Designing a minibinder against a bacterial terminase

This site on a bacterial terminase mixes several kinds of chemistry. A strand offers backbone hydrogen bonds, aromatic side chains form greasy patches nearby, and charged groups sit among them. A binder has to cover the nonpolar surface while accommodating the polar groups.

Target sequence: MHPRLFKCTTPTRGVGVEKAVNVIPMAVQNAPPLSLRWAQGQVFTDDHRFRVLVAGRRFGKSYLSCVELLRGAINNPGETFFYCAPTYRMAKDIAWKVLKKLVPKPWIKTKNETDLKLELVNGSTIELKGTENAMALRGRSLSGVVLDEAAFMDAEVWFEVIRPALADKQGWALFISTPDGTASWFYDLWCYC

Starting design: GYFKLILIVKDPKDPDESYALYIYLSNKKEHDKYVKAVLKELKKKGIPYTIPGADEDPDLFED

The 63-residue binder lays its second strand along the target's Phe50 to Val54, while its first helix lies near the target's Pro179 and Tyr187. All structures here, and all verdicts on binding, are computed rather than measured. Mutated residues always belong to the binder.

Trial 1 makes Glu17→Trp in a loop, with Tyr34→Phe and Lys36→Gln in the first helix. The binder is predicted to bind less avidly. Trp17 still touches target Arg49 but offers it no opposite charge. Phe34 keeps target Val54 and Pro179 while losing Ala183 and the hydrogen bond to Trp185. Position 36 has no steady contact either way. Any blame is shared, and the starting design stays.

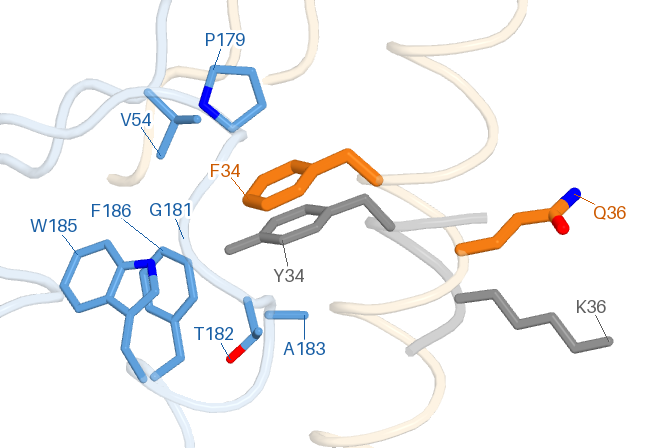
Tyr34→Phe and Lys36→Gln, with target Val54, Pro179 and Trp185; old side chains are gray, new ones orange and target residues blue. The close-ups each come from a single predicted structure, whose polar contacts are dashed; the text goes by what most predictions agree on, which may be fewer bonds.

Trial 2 combines Tyr24→Val in the second strand with Phe61→Leu in the second helix and Asp63→Leu at the tail. In the model, these appear to boost binding. Val24 keeps the backbone hydrogen bond to target Val54 and the contact with Phe59, but gives up Ala39 and the hydrogen bond to Gln42. Valine favors strands and may steady this pairing, though that is an inference. Neither leucine steadily touches the target. All three mutations carry forward in the best design so far.

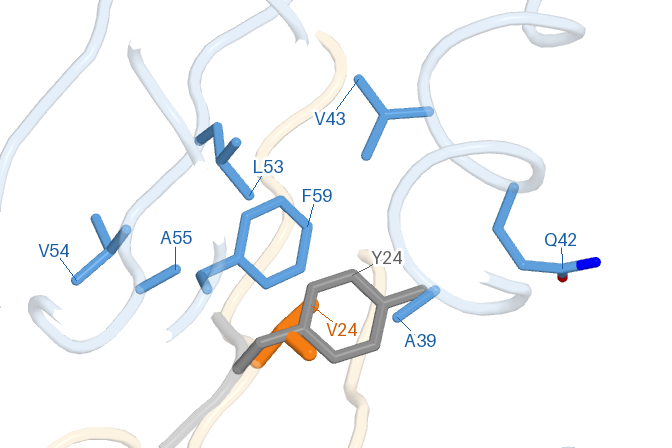
Tyr24→Val, with target Ala39, Gln42, Val54 and Phe59.

Trial 3 introduces Tyr2→Val in the first strand, with Asp32→Glu and Ala37→Lys in the first helix. The predicted complex seems about as tightly bound. Val2 loses the ring's contacts with target Ala39 and Phe59, Lys37 reaches target Ala183, and position 32 stays off the interface. The binder shifts, so losses and gains may offset. The mutations are set aside.

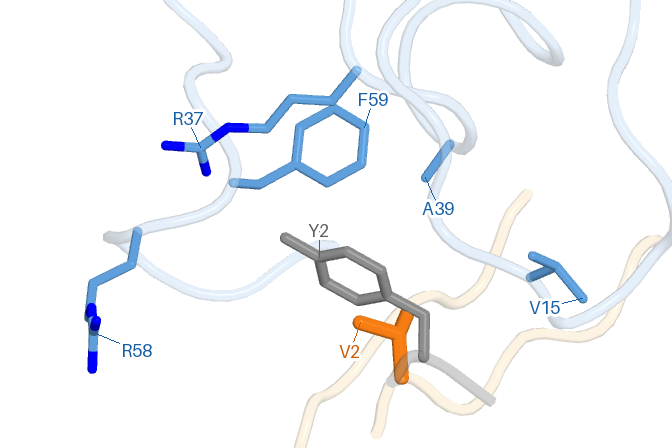
Tyr2→Val, with target Val15, Ala39 and Phe59.

Trial 4 makes Val9→Ala in the first strand, with Leu21→Val and Val24→Ile in the second. The binder is expected to bind much as before. The smaller Ala9 still meets target Trp190, and Val21 still meets Val52 and Phe186. Ile24, branched like valine, adds target Leu53, and binder Tyr34 regains a hydrogen bond to target Trp185. These nonpolar positions seem to allow some variation in size. Nothing is kept.

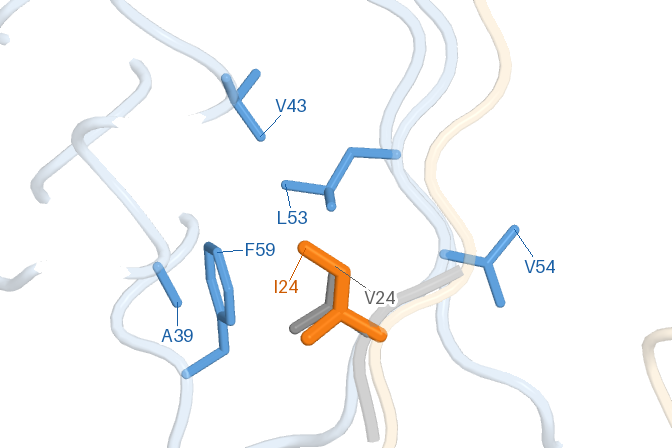
Val24→Ile, with target Leu53, Val54 and Phe59.

Trial 5 combines Ala20→Arg and Tyr22→Phe in the second strand with Asp32→Arg in the first helix. By prediction, the set appears to compromise binding. Phe22 drops the hydrogen bond to target Asp46 and adds contact with Arg51, while Arg20 forms a salt bridge to that same aspartate. Arg32 has no steady target contact. The binder shifts, parting its Tyr2 from target Ala39 and its Ile8 from target His48. These contacts do not single out a cause, and the set is dropped.

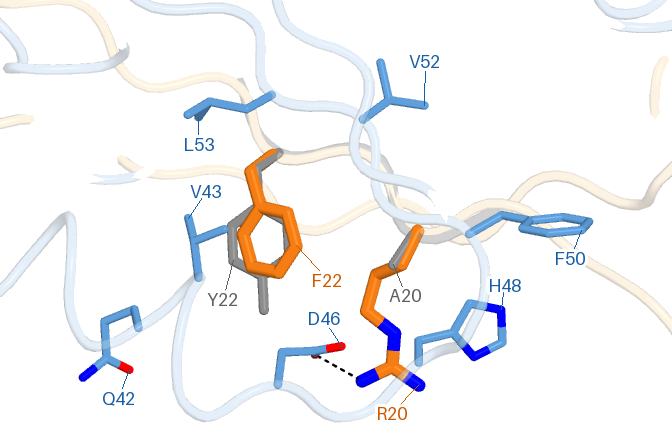
Tyr22→Phe and Ala20→Arg, with target Val43, Asp46 and His48.

Trial 6 makes Lys45→Arg in the first helix, Leu60→Ile in the second and Leu63→Gln at the tail. The modelled complex seems just as tightly bound. Arg45 rests against target Tyr187 and Cys191, which lysine only grazed, while Ile60 and Gln63 have no steady target contact. The binder moves, and the extra packing brings no evident gain. The best design so far stands.

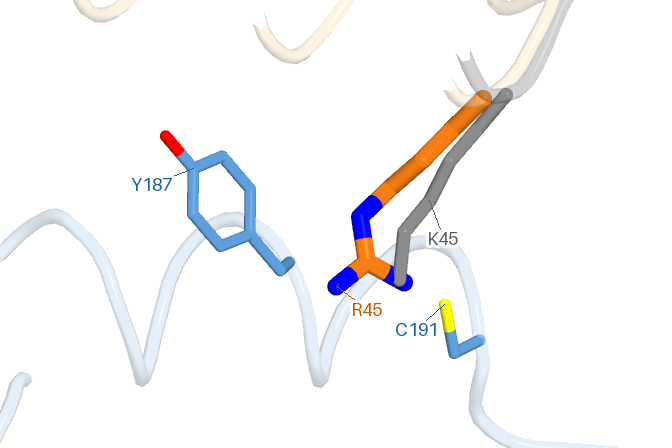
Lys45→Arg, with target Tyr187 and Cys191.

Trial 7 introduces Lys4→Arg in the first strand, Tyr19→Phe in the second and His31→Phe in the first helix. Predicted binding stays about the same. Arg4 keeps the hydrogen bond to target Gln42 and adds Trp38. Phe19 loses target Val52 and the hydrogen bond to Trp158 but remains among Phe50, Phe175, Leu189 and Trp190, suggesting that the ring matters more than its hydroxyl. Position 31 stays off the interface. None is retained.

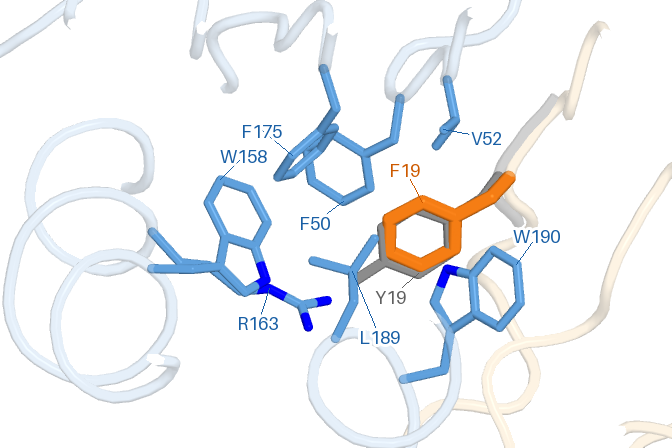
Tyr19→Phe, with target Phe50, Trp158, Phe175 and Trp190.

Trial 8 makes Tyr2→Phe and Leu5→Phe in the first strand, with Lys43→Arg in the first helix. These appear neutral in the model. Phe2 keeps target Phe59 but loses Ala39, and the other two positions have no steady target contact before or after. Together with the earlier valine, this suggests position 2 is undemanding. The design is left as it was.

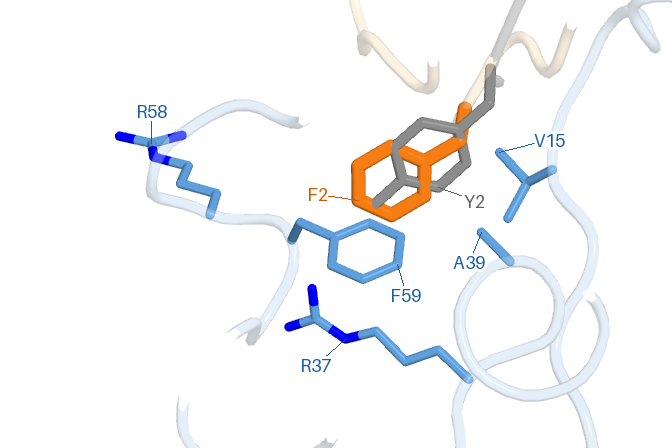
Tyr2→Phe, with target Ala39 and Phe59.

Trial 9 combines Asp11→Glu in a loop, Tyr22→Asn in the second strand and Glu41→Asp in the first helix. The predicted complex seems about as tight as before. Glu11 preserves the salt bridge to target Arg163. Asn22 loses target Val43 but keeps Leu53, the hydrogen bond to Asp46 and the backbone pairing, so a ring seems optional here. Asp41 settles against target Tyr187 as the binder shifts. The set is not adopted.

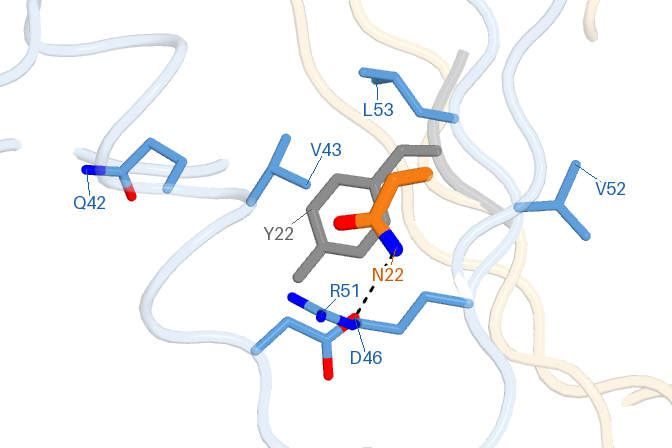
Tyr22→Asn, with target Val43, Asp46 and Leu53.

Trial 10 makes Lys10→Ile in the first strand, with Glu41→Asn and Leu42→Glu in the first helix. The binder is predicted to bind far less avidly, and it can no longer be placed reliably on the target. Beforehand, Lys10 only brushed target Trp190, Glu41 only brushed Tyr187, and Leu42 had no steady contact. A charge replacing leucine might disturb the helix's packing, but the contacts cannot establish this. The mutations are discarded.

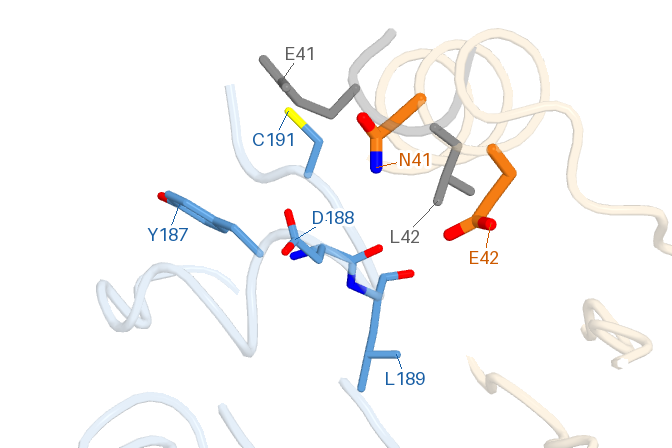
Glu41→Asn and Leu42→Glu, with target Tyr187 and Cys191.

Trial 11 introduces Gly1→Leu at the N-terminus, Ile8→Leu in the first strand and Glu41→Val in the first helix. Their computed effect appears neutral. Leu1 and Val41 turn glancing approaches into packing on target Val15 and Tyr187, respectively, and Leu8 keeps target His48. The binder shifts and its Tyr34 leaves target Phe186, so new nonpolar contacts may merely replace old ones. Nothing carries forward.

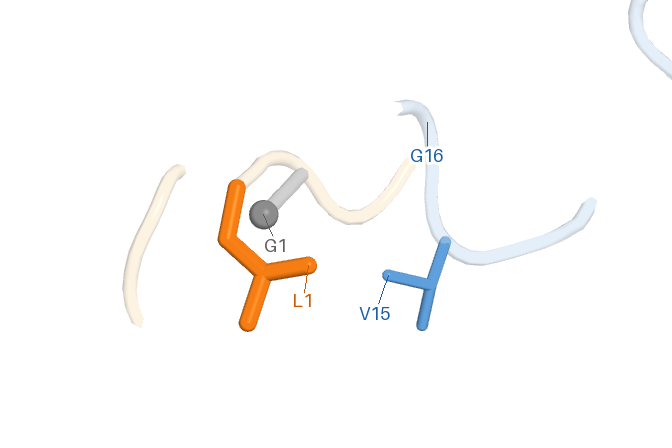
Gly1→Leu, with target Val15 and Gly16.

Trial 12 makes Ile8→Leu in the first strand, Asp14→Tyr in a loop and Asp59→Asn in the second helix. The modelled complex seems just as tightly bound, in a shifted pose. Leu8 again meets target His48, and position 59 stays off the interface. Tyr14 trades a salt bridge to target Arg163 for packing against it. Aromatic rings can pair well with arginine, which may compensate. The best design so far is unchanged.

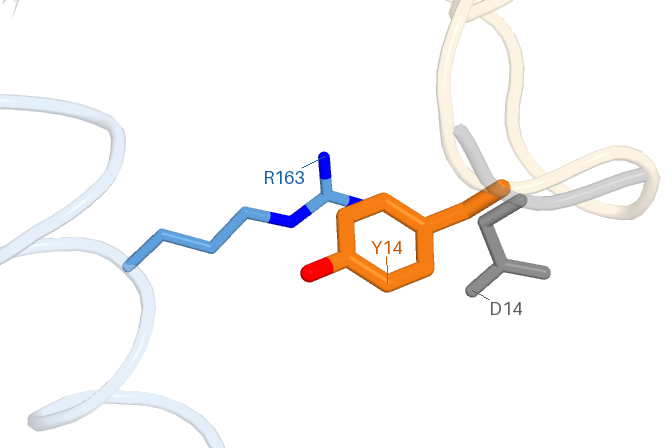
Asp14→Tyr, with target Arg163.

Trial 13 combines Asp11→Ile in a loop, Ile23→Thr in the second strand and Val38→Trp in the first helix. The binder is expected to bind much less avidly. Ile11 loses the salt bridge to target Arg163, which glutamate had preserved, and meets Phe50 instead. Thr23, like isoleucine, only skims target Val54. Val38 lay lightly by target Ala183, Phe186 and Tyr187, whereas the bulky Trp38 contacts Val54, and the binder moves. Lost charge pairing and crowding are both plausible causes. The set is dropped.

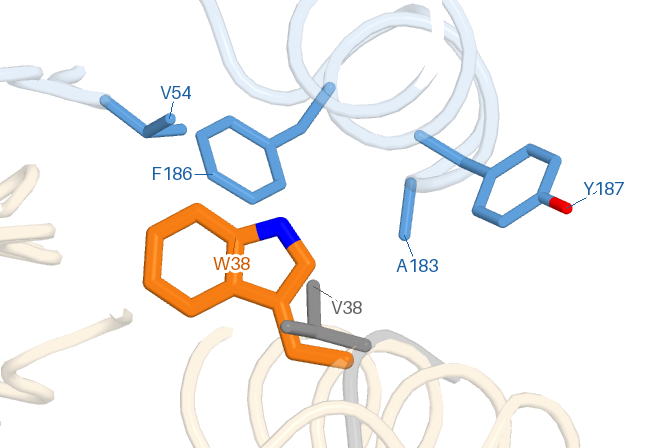
Val38→Trp, with target Val54, Ala183, Phe186 and Tyr187.

Trial 14 makes Tyr19→Phe and Tyr22→Phe in the second strand, with Tyr34→Phe in the first helix. Together they appear neutral for predicted binding. The hydrogen bonds from position 19 to target Trp158 and from position 22 to target Asp46 disappear, yet all three rings keep much of their packing in a shifted pose. Phe34 still meets target Val54 and Pro179, which cautions against blaming it alone for trial 1. The tyrosines stay.

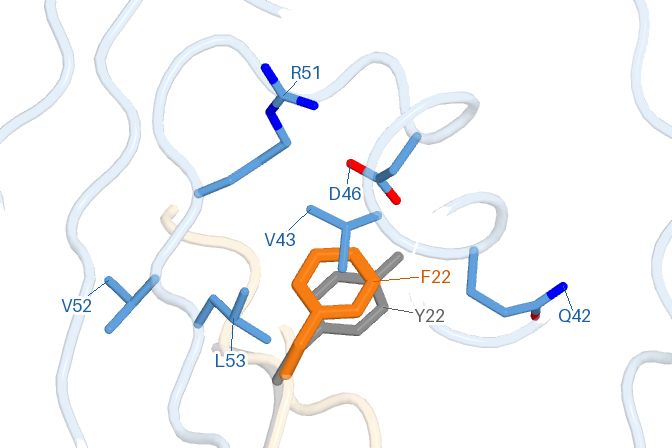
Tyr22→Phe, with target Val43, Asp46, Arg51 and Leu53.

Trial 15 introduces Lys13→Arg in a loop, Tyr19→Phe in the second strand and Asp59→Asn in the second helix. The computed complex seems about as tightly bound, though the binder moves. Arg13 keeps target Phe159 and Tyr192, but loses the hydrogen bond to the latter's backbone and brings positive charge near target Arg163. Phe19 again holds its aromatic neighbors, and Asn59 has no steady contact. None is kept.

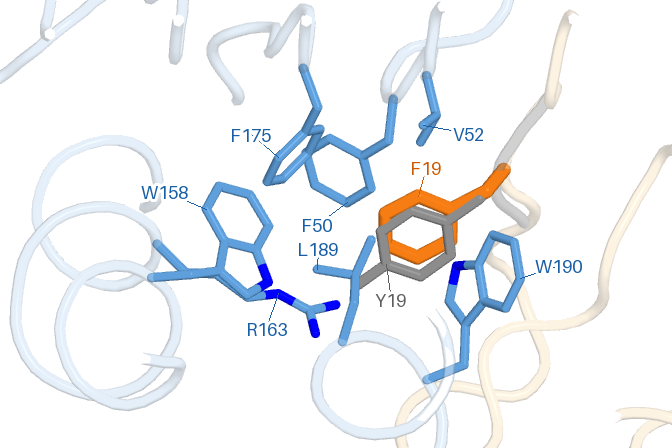
Tyr19→Phe, with target Phe50, Trp158, Phe175 and Trp190.

Trial 16 combines Lys10→Glu in the first strand with Ala20→Arg and Tyr22→Phe in the second. The binder is predicted to bind more avidly. Arg20 again forms a salt bridge to target Asp46, Phe22 gives up its hydrogen bond there, and both keep their backbone pairing. Glu10, like lysine, only grazes target Trp190. The binder shifts, bringing its Val9 onto target Phe186 and its Pro12 onto target Phe159. Trial 5 had the same pair with Asp32→Arg instead of Lys10→Glu and fared worse, so the pair's value depends on context, perhaps on charge elsewhere in the binder. All three are kept.

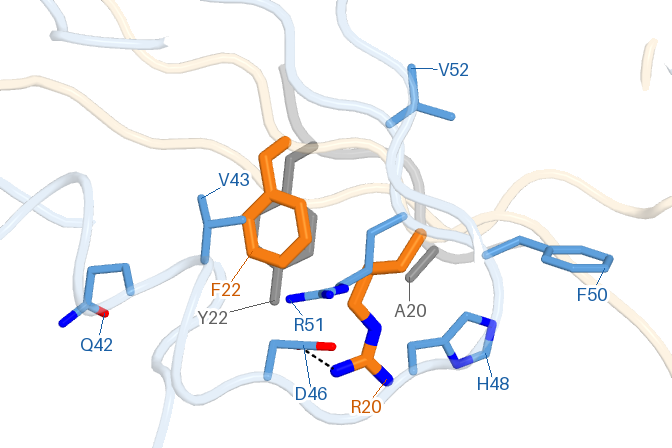
Tyr22→Phe and Ala20→Arg, with target Asp46, His48 and Arg51.

The best design overall comes from trial 16 and carries Lys10→Glu, Ala20→Arg, Tyr22→Phe, Tyr24→Val, Phe61→Leu and Asp63→Leu. It is predicted to bind better than the starting design, with a confidently modelled interface.

Final design: GYFKLILIVEDPKDPDESYRLFIVLSNKKEHDKYVKAVLKELKKKGIPYTIPGADEDPDLLEL

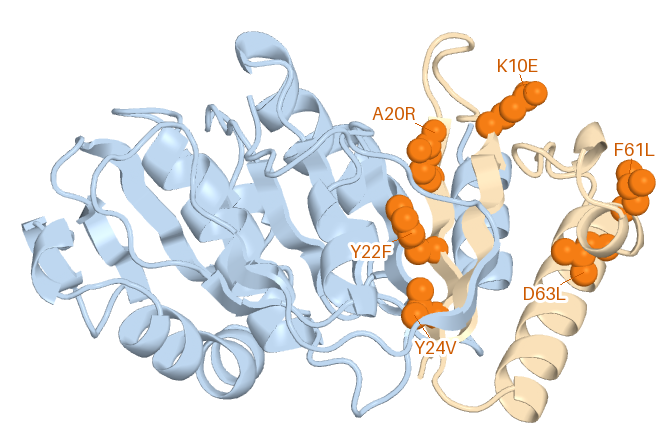
The whole final complex, with the target pale blue, the binder pale orange and side chains that differ from the start as orange spheres.

For this target, the predictions favor a binder strand whose positions 20, 22 and 24 pair with the backbone of target Phe50, Val52 and Val54. Along it, they favor an aromatic ring at 19, with or without a hydroxyl, among target Phe50 and Phe175, and valine or isoleucine at 24 beside target Phe59. Arginine at 20 for target Asp46, with phenylalanine at 22 over target Val43 and Leu53, is favored in the company of Glu10. Around this strand, the favored design has an acid at 11 for target Arg163, a ring at 34 on target Pro179, and nonpolar residues at 9, 42 and 47 against target Phe186.

The predictions argue against the combinations that remove the acid at 11 while enlarging position 38, or that put a charge at 42 alongside Ile10 and Asn41. Sets containing Trp17 or Arg32 also fare poorly, though no trial isolates a single mutation. Extra packing at the margins, as at positions 1, 41 and 45, brings no clear predicted gain.